Nanobody variants against a YCII-related domain-containing protein

The target is a YCII-related domain-containing protein from Actinomycetes.

Target sequence: MRFLLMHRLDESASEAWNPSPEFVARMGGLVEDWINRGILITAEGVHPSAKGARVRKEHGAAVSATDGPFTEAKEVIGGFVLINAADRAEAVAHAAQYADLFDAVEVEVRQVVEFEDLPA

Starting nanobody, numbered sequentially rather than by an antibody scheme: QVQLVESGGGLVQPGGSLRLSCAASGFIFSLLNMNWVRQPPGKGLEWVSAIFFMFGSTYYADSVEGRFTIIRDNDKKMVYLQMTSLKTEDTAVYYCARVPGILTEDTVNGLDPEGQGTQVTVSS

Computed backbone of the complex, before any changes:
């Protein structure tokens, strides 16, 4: 099974997008371990919300776009990781290991839809 | 397997500029931190620069900060070192390295470079 791990960060934190050398080393070590064990499929970081936008379509309304920064949001998307795991419990255990690298983070764990999950 | 191929070295006068390239293959390039290290004549390895895969944060040795820029191109699987204001003490063989973290001057001596390196000679 594949799981998406999406993490959110508080942009006001001084090291959110300027991580310490220690964080870089720990993240690099985790990523290399997960690659060697076949856990990691891919990962990407994203820039702070000031470089982003929201596009919204509400029922009965025109599409709208709002440029960042997302000052109303407590936390914003910081990046994602796509992993292999046997089940949700294993995916959550991997997500906990990943989250533990951060001072503060929320990691949402979602199972990816596979072809065999679709209606026949 | 894993291959790192450095290029772009040469002979340059003090104050000059060079851009080093590192071509990578045989691993998931976009997921790994990349480093530049160098070996001056008759000396051990010195750490030069690193780039963090996730946010693209860059890190430099004090001796090169403000003069060198590390750049990463995930699409081409390349890392570069843009060098300016070159000094004679920058003369060395330069290597790129894939390591989990940032090498310190205390830890860099344990590295066995994977590529052949590229020679940079700064002389008048």
């Amino acid at each position: 099974m594949r799981f998406l791990l999406m993490h959110r960060l508080d942009e006001s934190a001084s090291e959110a997008w300027n991580p310490s050398p220690e964080f870089v080393a720990r993240m690099g070590g985790l990523v290399e371990d997960w690659i060697n064990r076949g856990i990691l499929i891919t990962a990407e970081g994203v820039h702070p919300s000031a470089k982003g936008a929201r596009v919204r379509k509400e029922h009965g309304a025109a599409v709208s776009a709002t440029d960042g920064p997302f000052t109303e949001a407590k936390e914003v998307i910081g990046g994602f990781v796509l992993i292999n795991a046997a089940d949700r419990a294993e995916a959550v255990a991997h997500a906990a290991q990943y989250a533990d690298l951060f001072d503060a983070v929320e990691v949402e764990v979602r199972q990816v839809v596979e072809f065999e999950d679709l209606p026949a | 397997q894993v291959q790192l191929v450095e290029s772009g070295g040469g002979l340059v006068q003090p104050g000059g500029s060079l851009r080093l390239s590192c071509a990578a293959s045989g691993f998931i390039f976009s997921l790994l931190n990349m480093n530049w290290v160098r070996q001056p004549p008759g000396k051990g390895l010195e750490w030069v620069s690193a780039i963090f895969f996730m946010f693209g944060s860059t890190y430099y040795a004090d001796s090169v900060e403000g003069r060198f820029t590390i750049i990463r191109d995930n699409d081409k699987k390349m890392v570069y070192l843009q060098m300016t204001s070159l000094k004679t003490e920058d003369t060395a063989v330069y290597y790129c390295a894939r390591v989990p973290g940032i090498l310190t001057e205390d830890t860099v001596n344990g590295l066995d470079p994977e590529g052949q390196g590229t020679q940079v000679t700064v002389s008048s």

All structures and binding changes here are computed predictions, not laboratory measurements.

1. What does p.Pro100Phe do? The binder's Pro100 rests against Gly28 and Glu32 on a target helix. Prediction: binding is much stronger, and the edit joins the parent sequence. Phe100 keeps both contacts and adds the target's Val31 and Ile35, while binder Phe55 picks up target Leu9. Glycine has no side chain, so Gly28 probably leaves room for a flat ring to lie on the helix and reach its nonpolar neighbours.

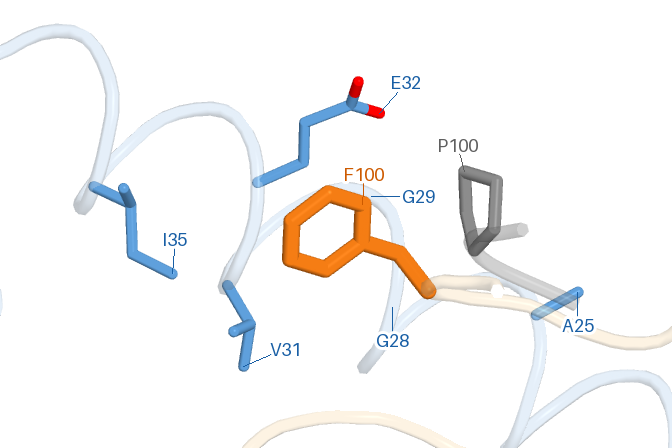
The edit p.Pro100Phe, with the old side chain gray, the new one orange, and target residues including Gly28, Val31, Glu32 and Ile35 blue. Each close-up shows one of several predicted models, with close polar atoms joined by dashes; only those that persist from model to model count as bonds in the text.

2. How does a different ring fare in p.Phe100His? The parent's Phe100 covers the target's Gly28, Val31, Glu32 and Ile35. Prediction: this variant binds far more weakly. It cannot be placed reliably on the target, so its contacts are unknown. Histidine is smaller and more polar, and likely suits the valine and isoleucine less well.

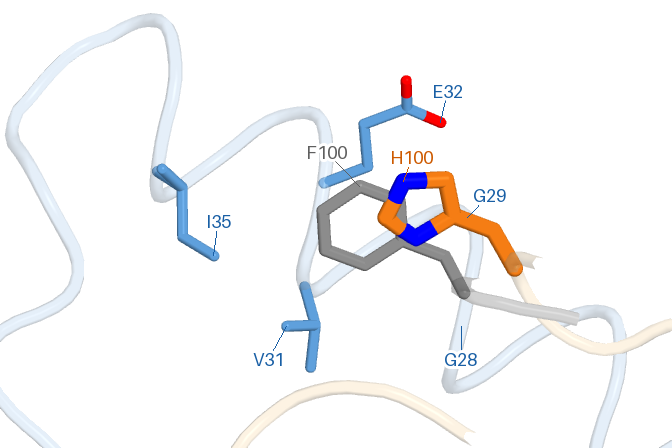
The edit p.Phe100His beside target Gly28, Val31, Glu32 and Ile35.

3. What about p.Phe100Asn, which puts a small amide where the phenyl ring meets that helix? Prediction: much weaker binding. No dependable bound structure emerges. Asparagine can form hydrogen bonds, but presumably cannot replace the ring's broad nonpolar face.

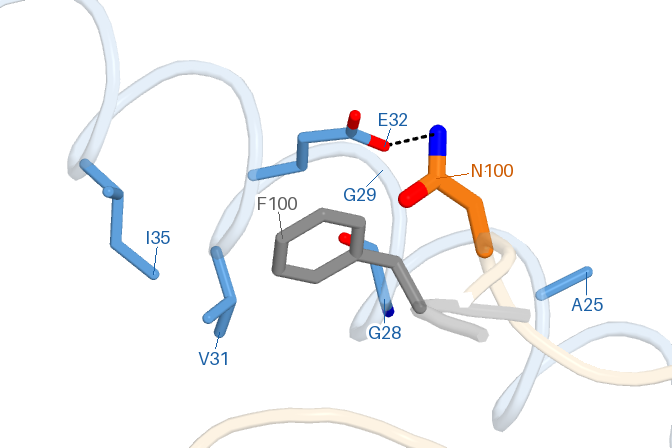
The edit p.Phe100Asn with target Gly28, Val31, Glu32 and Ile35.

4. Does a branched side chain, in p.Phe100Thr, suit the same patch from target Gly28 to Ile35? Prediction: binding is far weaker than with phenylalanine. The variant's placement is uncertain, though threonine is probably too short and polar to cover this surface.

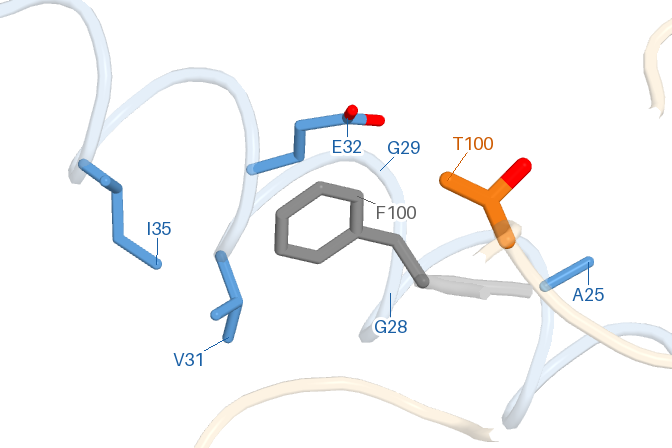
The edit p.Phe100Thr near target Gly28, Val31, Glu32 and Ile35.

5. What happens next door with p.Gly101Ala? The binder's Gly101 only grazes the target's Val24, Ala25 and Gly28. Prediction: the added methyl group makes binding much weaker. With no trustworthy complex to inspect, the cause is open: the loop may lack room here, or need a backbone shape that glycine adopts most easily.

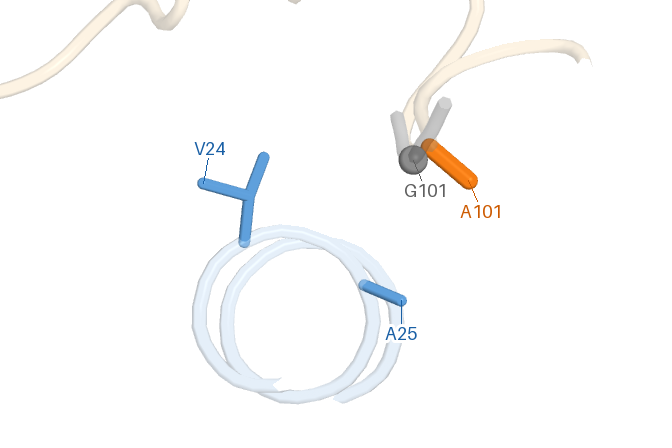
The edit p.Gly101Ala beside target Val24 and Ala25.

6. And p.Gly101Ile, which replaces glycine's light touch on those residues with a sizeable hydrophobic group? Prediction: far weaker binding, so Gly101 stays. The bound arrangement is again doubtful. Similar results for alanine and isoleucine suggest that simply having a side chain here is costly.

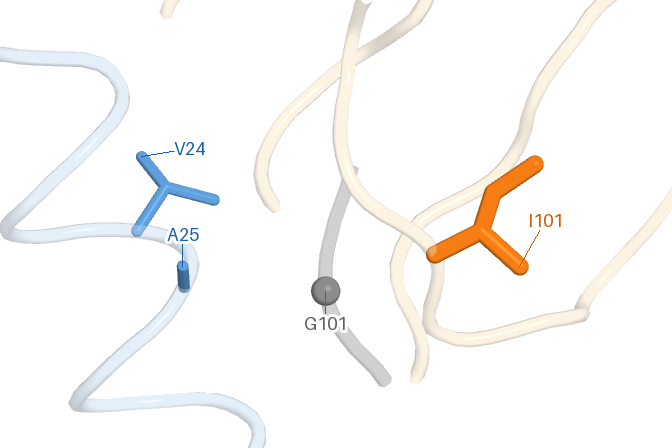
The p.Gly101Ile variant laid onto the parent's pose, with target Val24 and Ala25.

7. What does an added hydroxyl do in p.Phe53Tyr? The binder's Phe53 lies against the target's Met27 and Val31. Prediction: binding becomes much weaker. The new contacts cannot be read with confidence, but the hydroxyl may crowd this nonpolar spot or be buried without a partner.

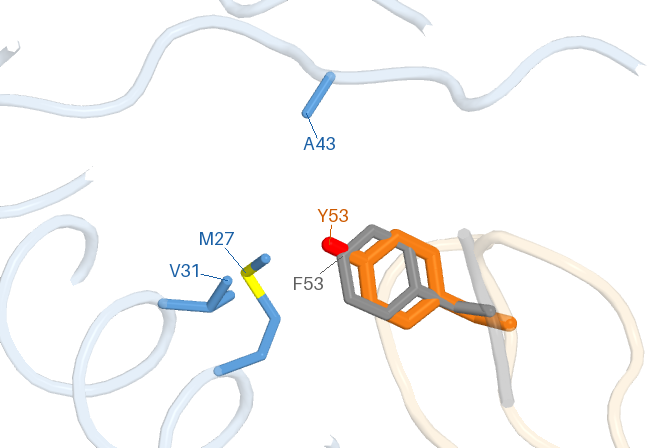
The edit p.Phe53Tyr among target Met27, Val31 and Ala43.

8. How does p.Tyr59Ser compare? The binder's Tyr59 hydrogen-bonds to the backbone of target Pro19 and leans on Pro21 and Val24 nearby. Prediction: the serine variant is a far weaker binder. Its position on the target is unresolved. Serine keeps a hydroxyl, but probably lacks the reach to make either kind of contact.

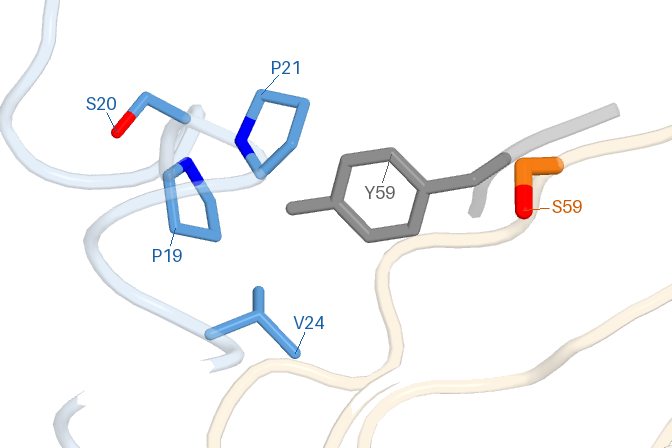
The edit p.Tyr59Ser with target Pro19, Ser20, Pro21 and Val24.

9. What follows from adding a charge with p.Ser57Glu? The binder's Ser57 just brushes the target loop at Trp17, Asn18 and Pro19. Prediction: much weaker binding. No reliable complex is obtained. Glutamate may be too large for the spot, and those loop residues offer it no positive charge.

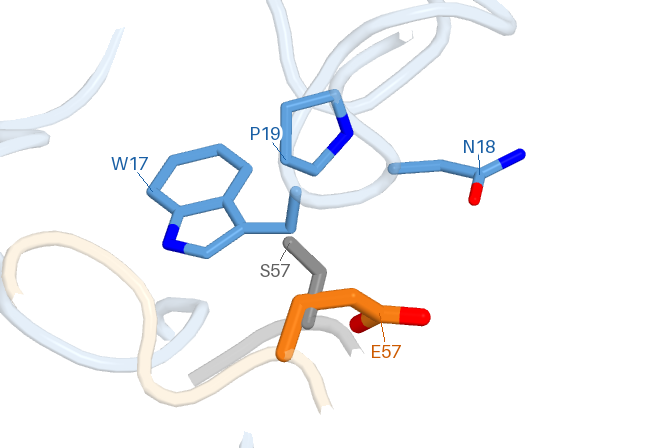
The edit p.Ser57Glu beside target Trp17, Asn18 and Pro19.

10. Does p.Ile28Arg make a difference? The binder's Ile28 has no consistent contact with the target. Prediction: binding is stronger, and Arg28 is carried forward with Phe100. The arginine hydrogen-bonds to the backbone of Ile41, in a target strand. Its length and donor groups likely let it make a link that isoleucine's side chain cannot.

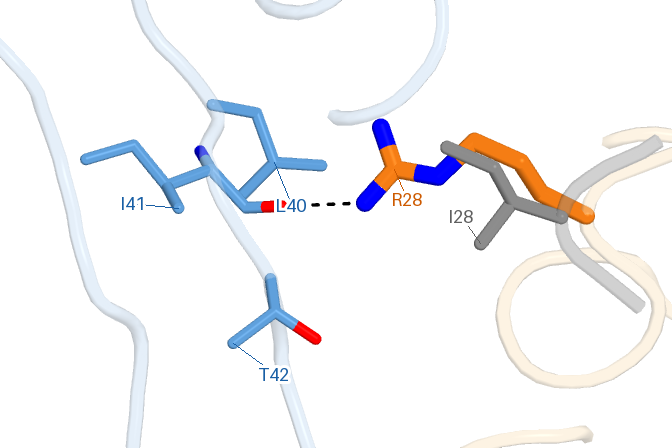
The edit p.Ile28Arg near target Leu40, Ile41 and Thr42.

11. What comes of removing a side chain with p.Asn33Gly? The binder's Asn33 makes only glancing contact with target Val24. Prediction: binding is far weaker than the parent's. Gly33 has no lasting contact, and binder Phe52 loses the target's Pro19 and Phe23, although binder Ser57 and Ile102 now meet target Pro19 and Val24, respectively. Asn33 may matter indirectly, by holding Phe52 in place.

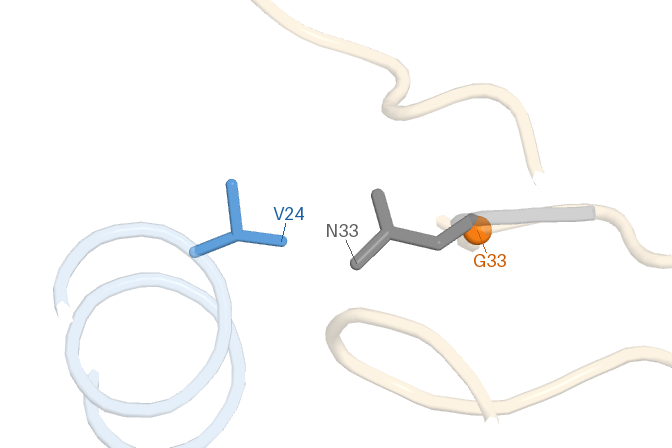
The edit p.Asn33Gly beside target Val24.

12. How does a purely nonpolar residue do in p.Tyr59Ile? The tyrosine bonds to the target's Pro19 backbone and touches its Pro21 and Val24. Prediction: this variant binds much more weakly. Ile59 keeps none of those contacts, though binder Ser57 settles against target Pro19. Taken with the serine result, this suggests that the site calls for tyrosine's long, hydroxyl-tipped ring.

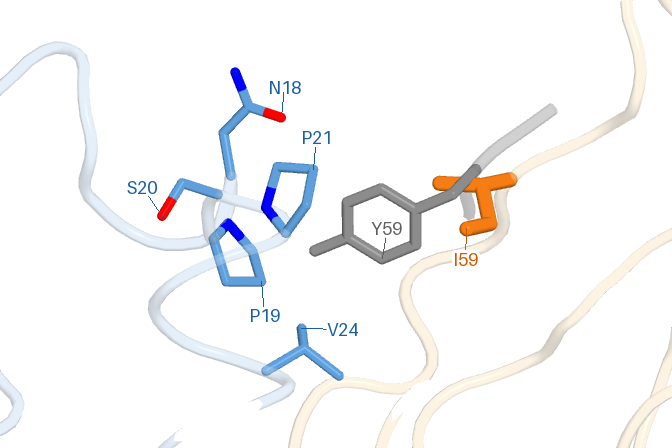
The edit p.Tyr59Ile with target Pro19, Pro21 and Val24.

13. What does p.Phe100Arg change? Binder Phe100 spans the target's Gly28, Val31, Ile35 and negatively charged Glu32. Prediction: far weaker binding. Arg100 lies against Glu32 and forms a salt bridge with it, but gives up the rest of the patch. A charge pair at the surface is apparently worth less here than nonpolar coverage.

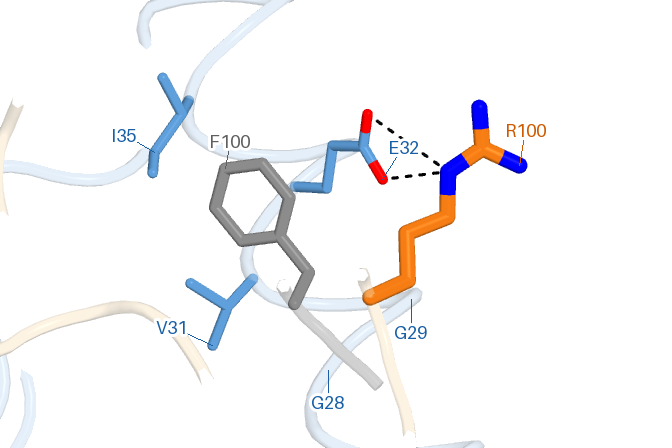
The edit p.Phe100Arg near target Gly28, Val31, Glu32 and Ile35.

14. What if a ring becomes a flexible chain, as in p.Phe52Met? The binder's Phe52 sits among the target's Pro19, Phe23, Val24 and Met27. Prediction: binding comes out much weaker. Met52 retains Pro19 and Val24 but loses Phe23 and Met27, while binder Ser57 gains contact with Pro19. Both side chains are hydrophobic, so the ring's shape seems to be what counts.

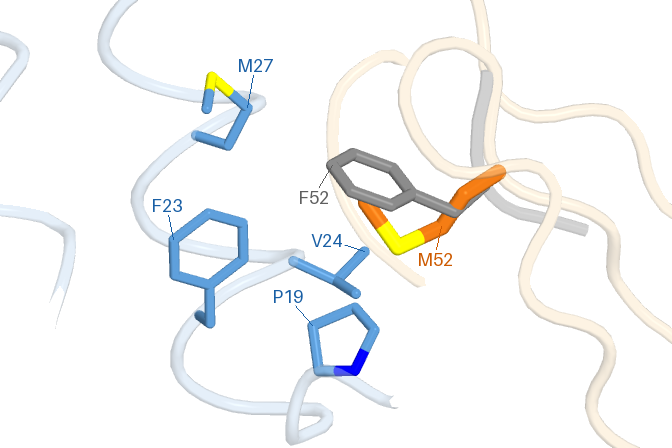
The edit p.Phe52Met among target Pro19, Phe23, Val24 and Met27.

15. What is the effect of p.Met54Gly? The binder's Met54 touches the target's Met27 and Tyr98, and its backbone hydrogen-bonds to that of target Gly45. Prediction: glycine leaves binding far weaker. How the variant would sit is unclear. The edit removes a nonpolar side chain and may also loosen the backbone that meets the target strand.

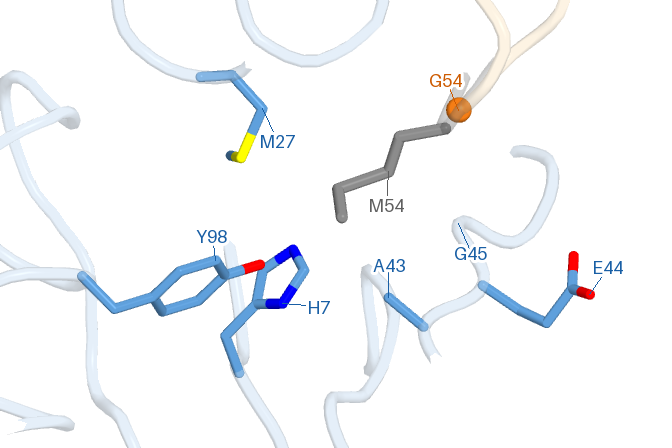
The edit p.Met54Gly with target Met27, Gly45 and Tyr98.

16. With Arg28 now in the binder, how does the reversal p.Phe100Pro fare? The outgoing ring contacts the target's Gly28, Val31, Glu32 and Ile35. Prediction: much weaker binding. Pro100 reaches only Gly28, and binder Leu31 loses target Leu40. Target Val24 gains a backbone hydrogen bond from binder Asn33 and a contact from binder Ile102, but these apparently cannot make up for the uncovered helix.

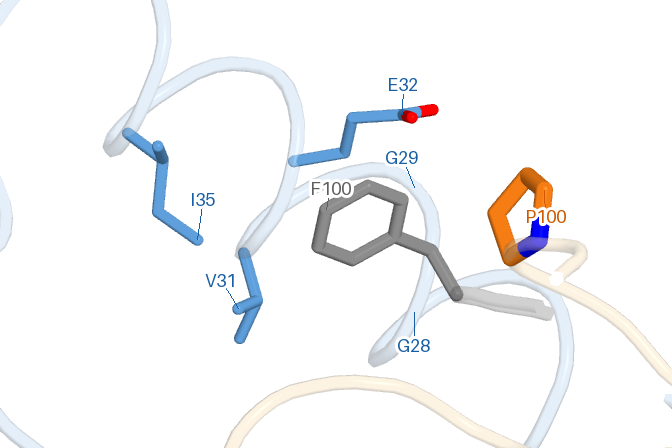
The edit p.Phe100Pro beside target Gly28, Val31, Glu32 and Ile35.

17. What about p.Ser57Leu, which puts a hydrophobic group where serine skims the target's Trp17, Asn18 and Pro19? Prediction: binding is far weaker, and Ser57 remains. The modelled complex is too uncertain to show why. Since leucine and glutamate both fare poorly, size is a likelier obstacle than charge alone.

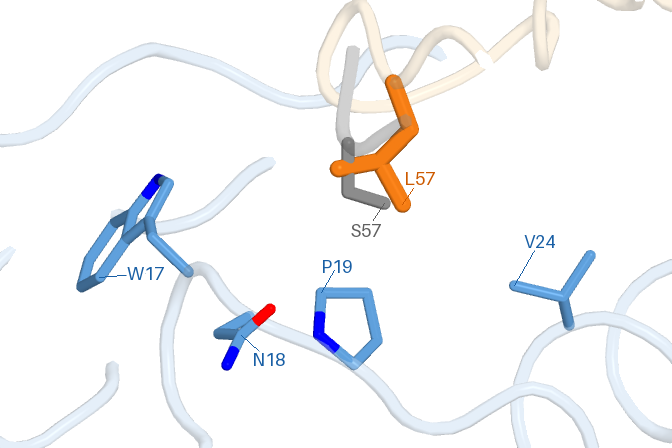
The edit p.Ser57Leu near target Trp17, Asn18, Pro19 and Val24.

18. What does a larger ring do in p.Phe55Trp? In the current parent sequence, Phe55 contacts the target's Trp17, Pro19 and Gly45. Prediction: binding is stronger, and the edit is kept. Trp55 holds those contacts, adds the target's Leu9 and Phe23, and hydrogen-bonds to the backbone of its Gly78. The indole probably fills the space more fully, and its NH offers a donor that a phenyl ring lacks.

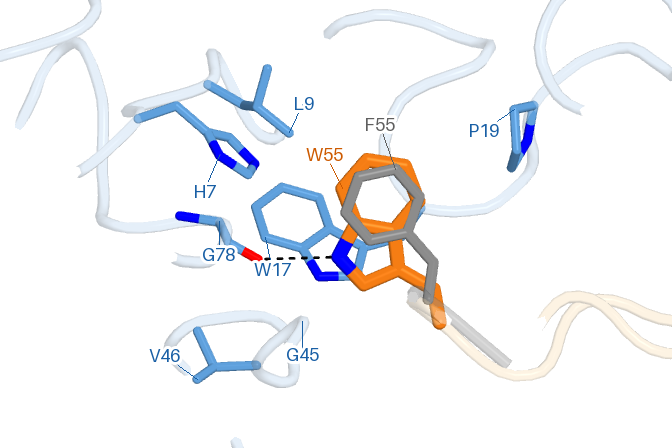
The edit p.Phe55Trp among target Leu9, Trp17, Pro19, Gly45 and Gly78.

The best design combines p.Ile28Arg, p.Phe55Trp and p.Pro100Phe. Its predicted binding is much stronger than the starting nanobody's, and its interface is modelled with confidence.

Final sequence: QVQLVESGGGLVQPGGSLRLSCAASGFRFSLLNMNWVRQPPGKGLEWVSAIFFMWGSTYYADSVEGRFTIIRDNDKKMVYLQMTSLKTEDTAVYYCARVFGILTEDTVNGLDPEGQGTQVTVSS

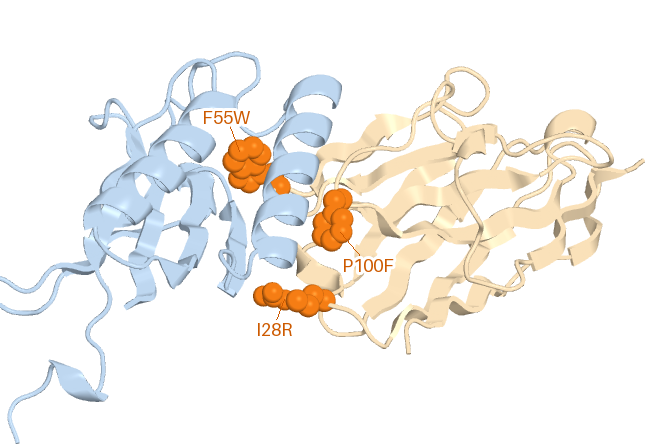
The whole final complex, with the target pale blue, the binder pale orange, and side chains that differ from the start as orange spheres.

For this target, the predictions favor a largely aromatic interface. On the binder, Phe100 covers the target helix from Gly28 to Ile35, Phe53 meets the target's Met27 and Val31, and Phe52 fits among its Pro19, Phe23, Val24 and Met27. The binder's Leu31, Met54 and Ile102 add nonpolar contacts, though of these only Met54 is varied. The favored polar contacts come from long side chains that reach the target's backbone: Arg28 to target Ile41, Trp55 to target Gly78, and Tyr59 to target Pro19.

The predictions also favor keeping the binder's Gly101 and Ser57 small and retaining Asn33, despite their slight direct contact. They argue against replacing the binder's rings at 52, 59 or 100 with smaller or more flexible side chains, adding a hydroxyl at 53, removing the side chain at 54, or trading the nonpolar coverage at 100 for a salt bridge.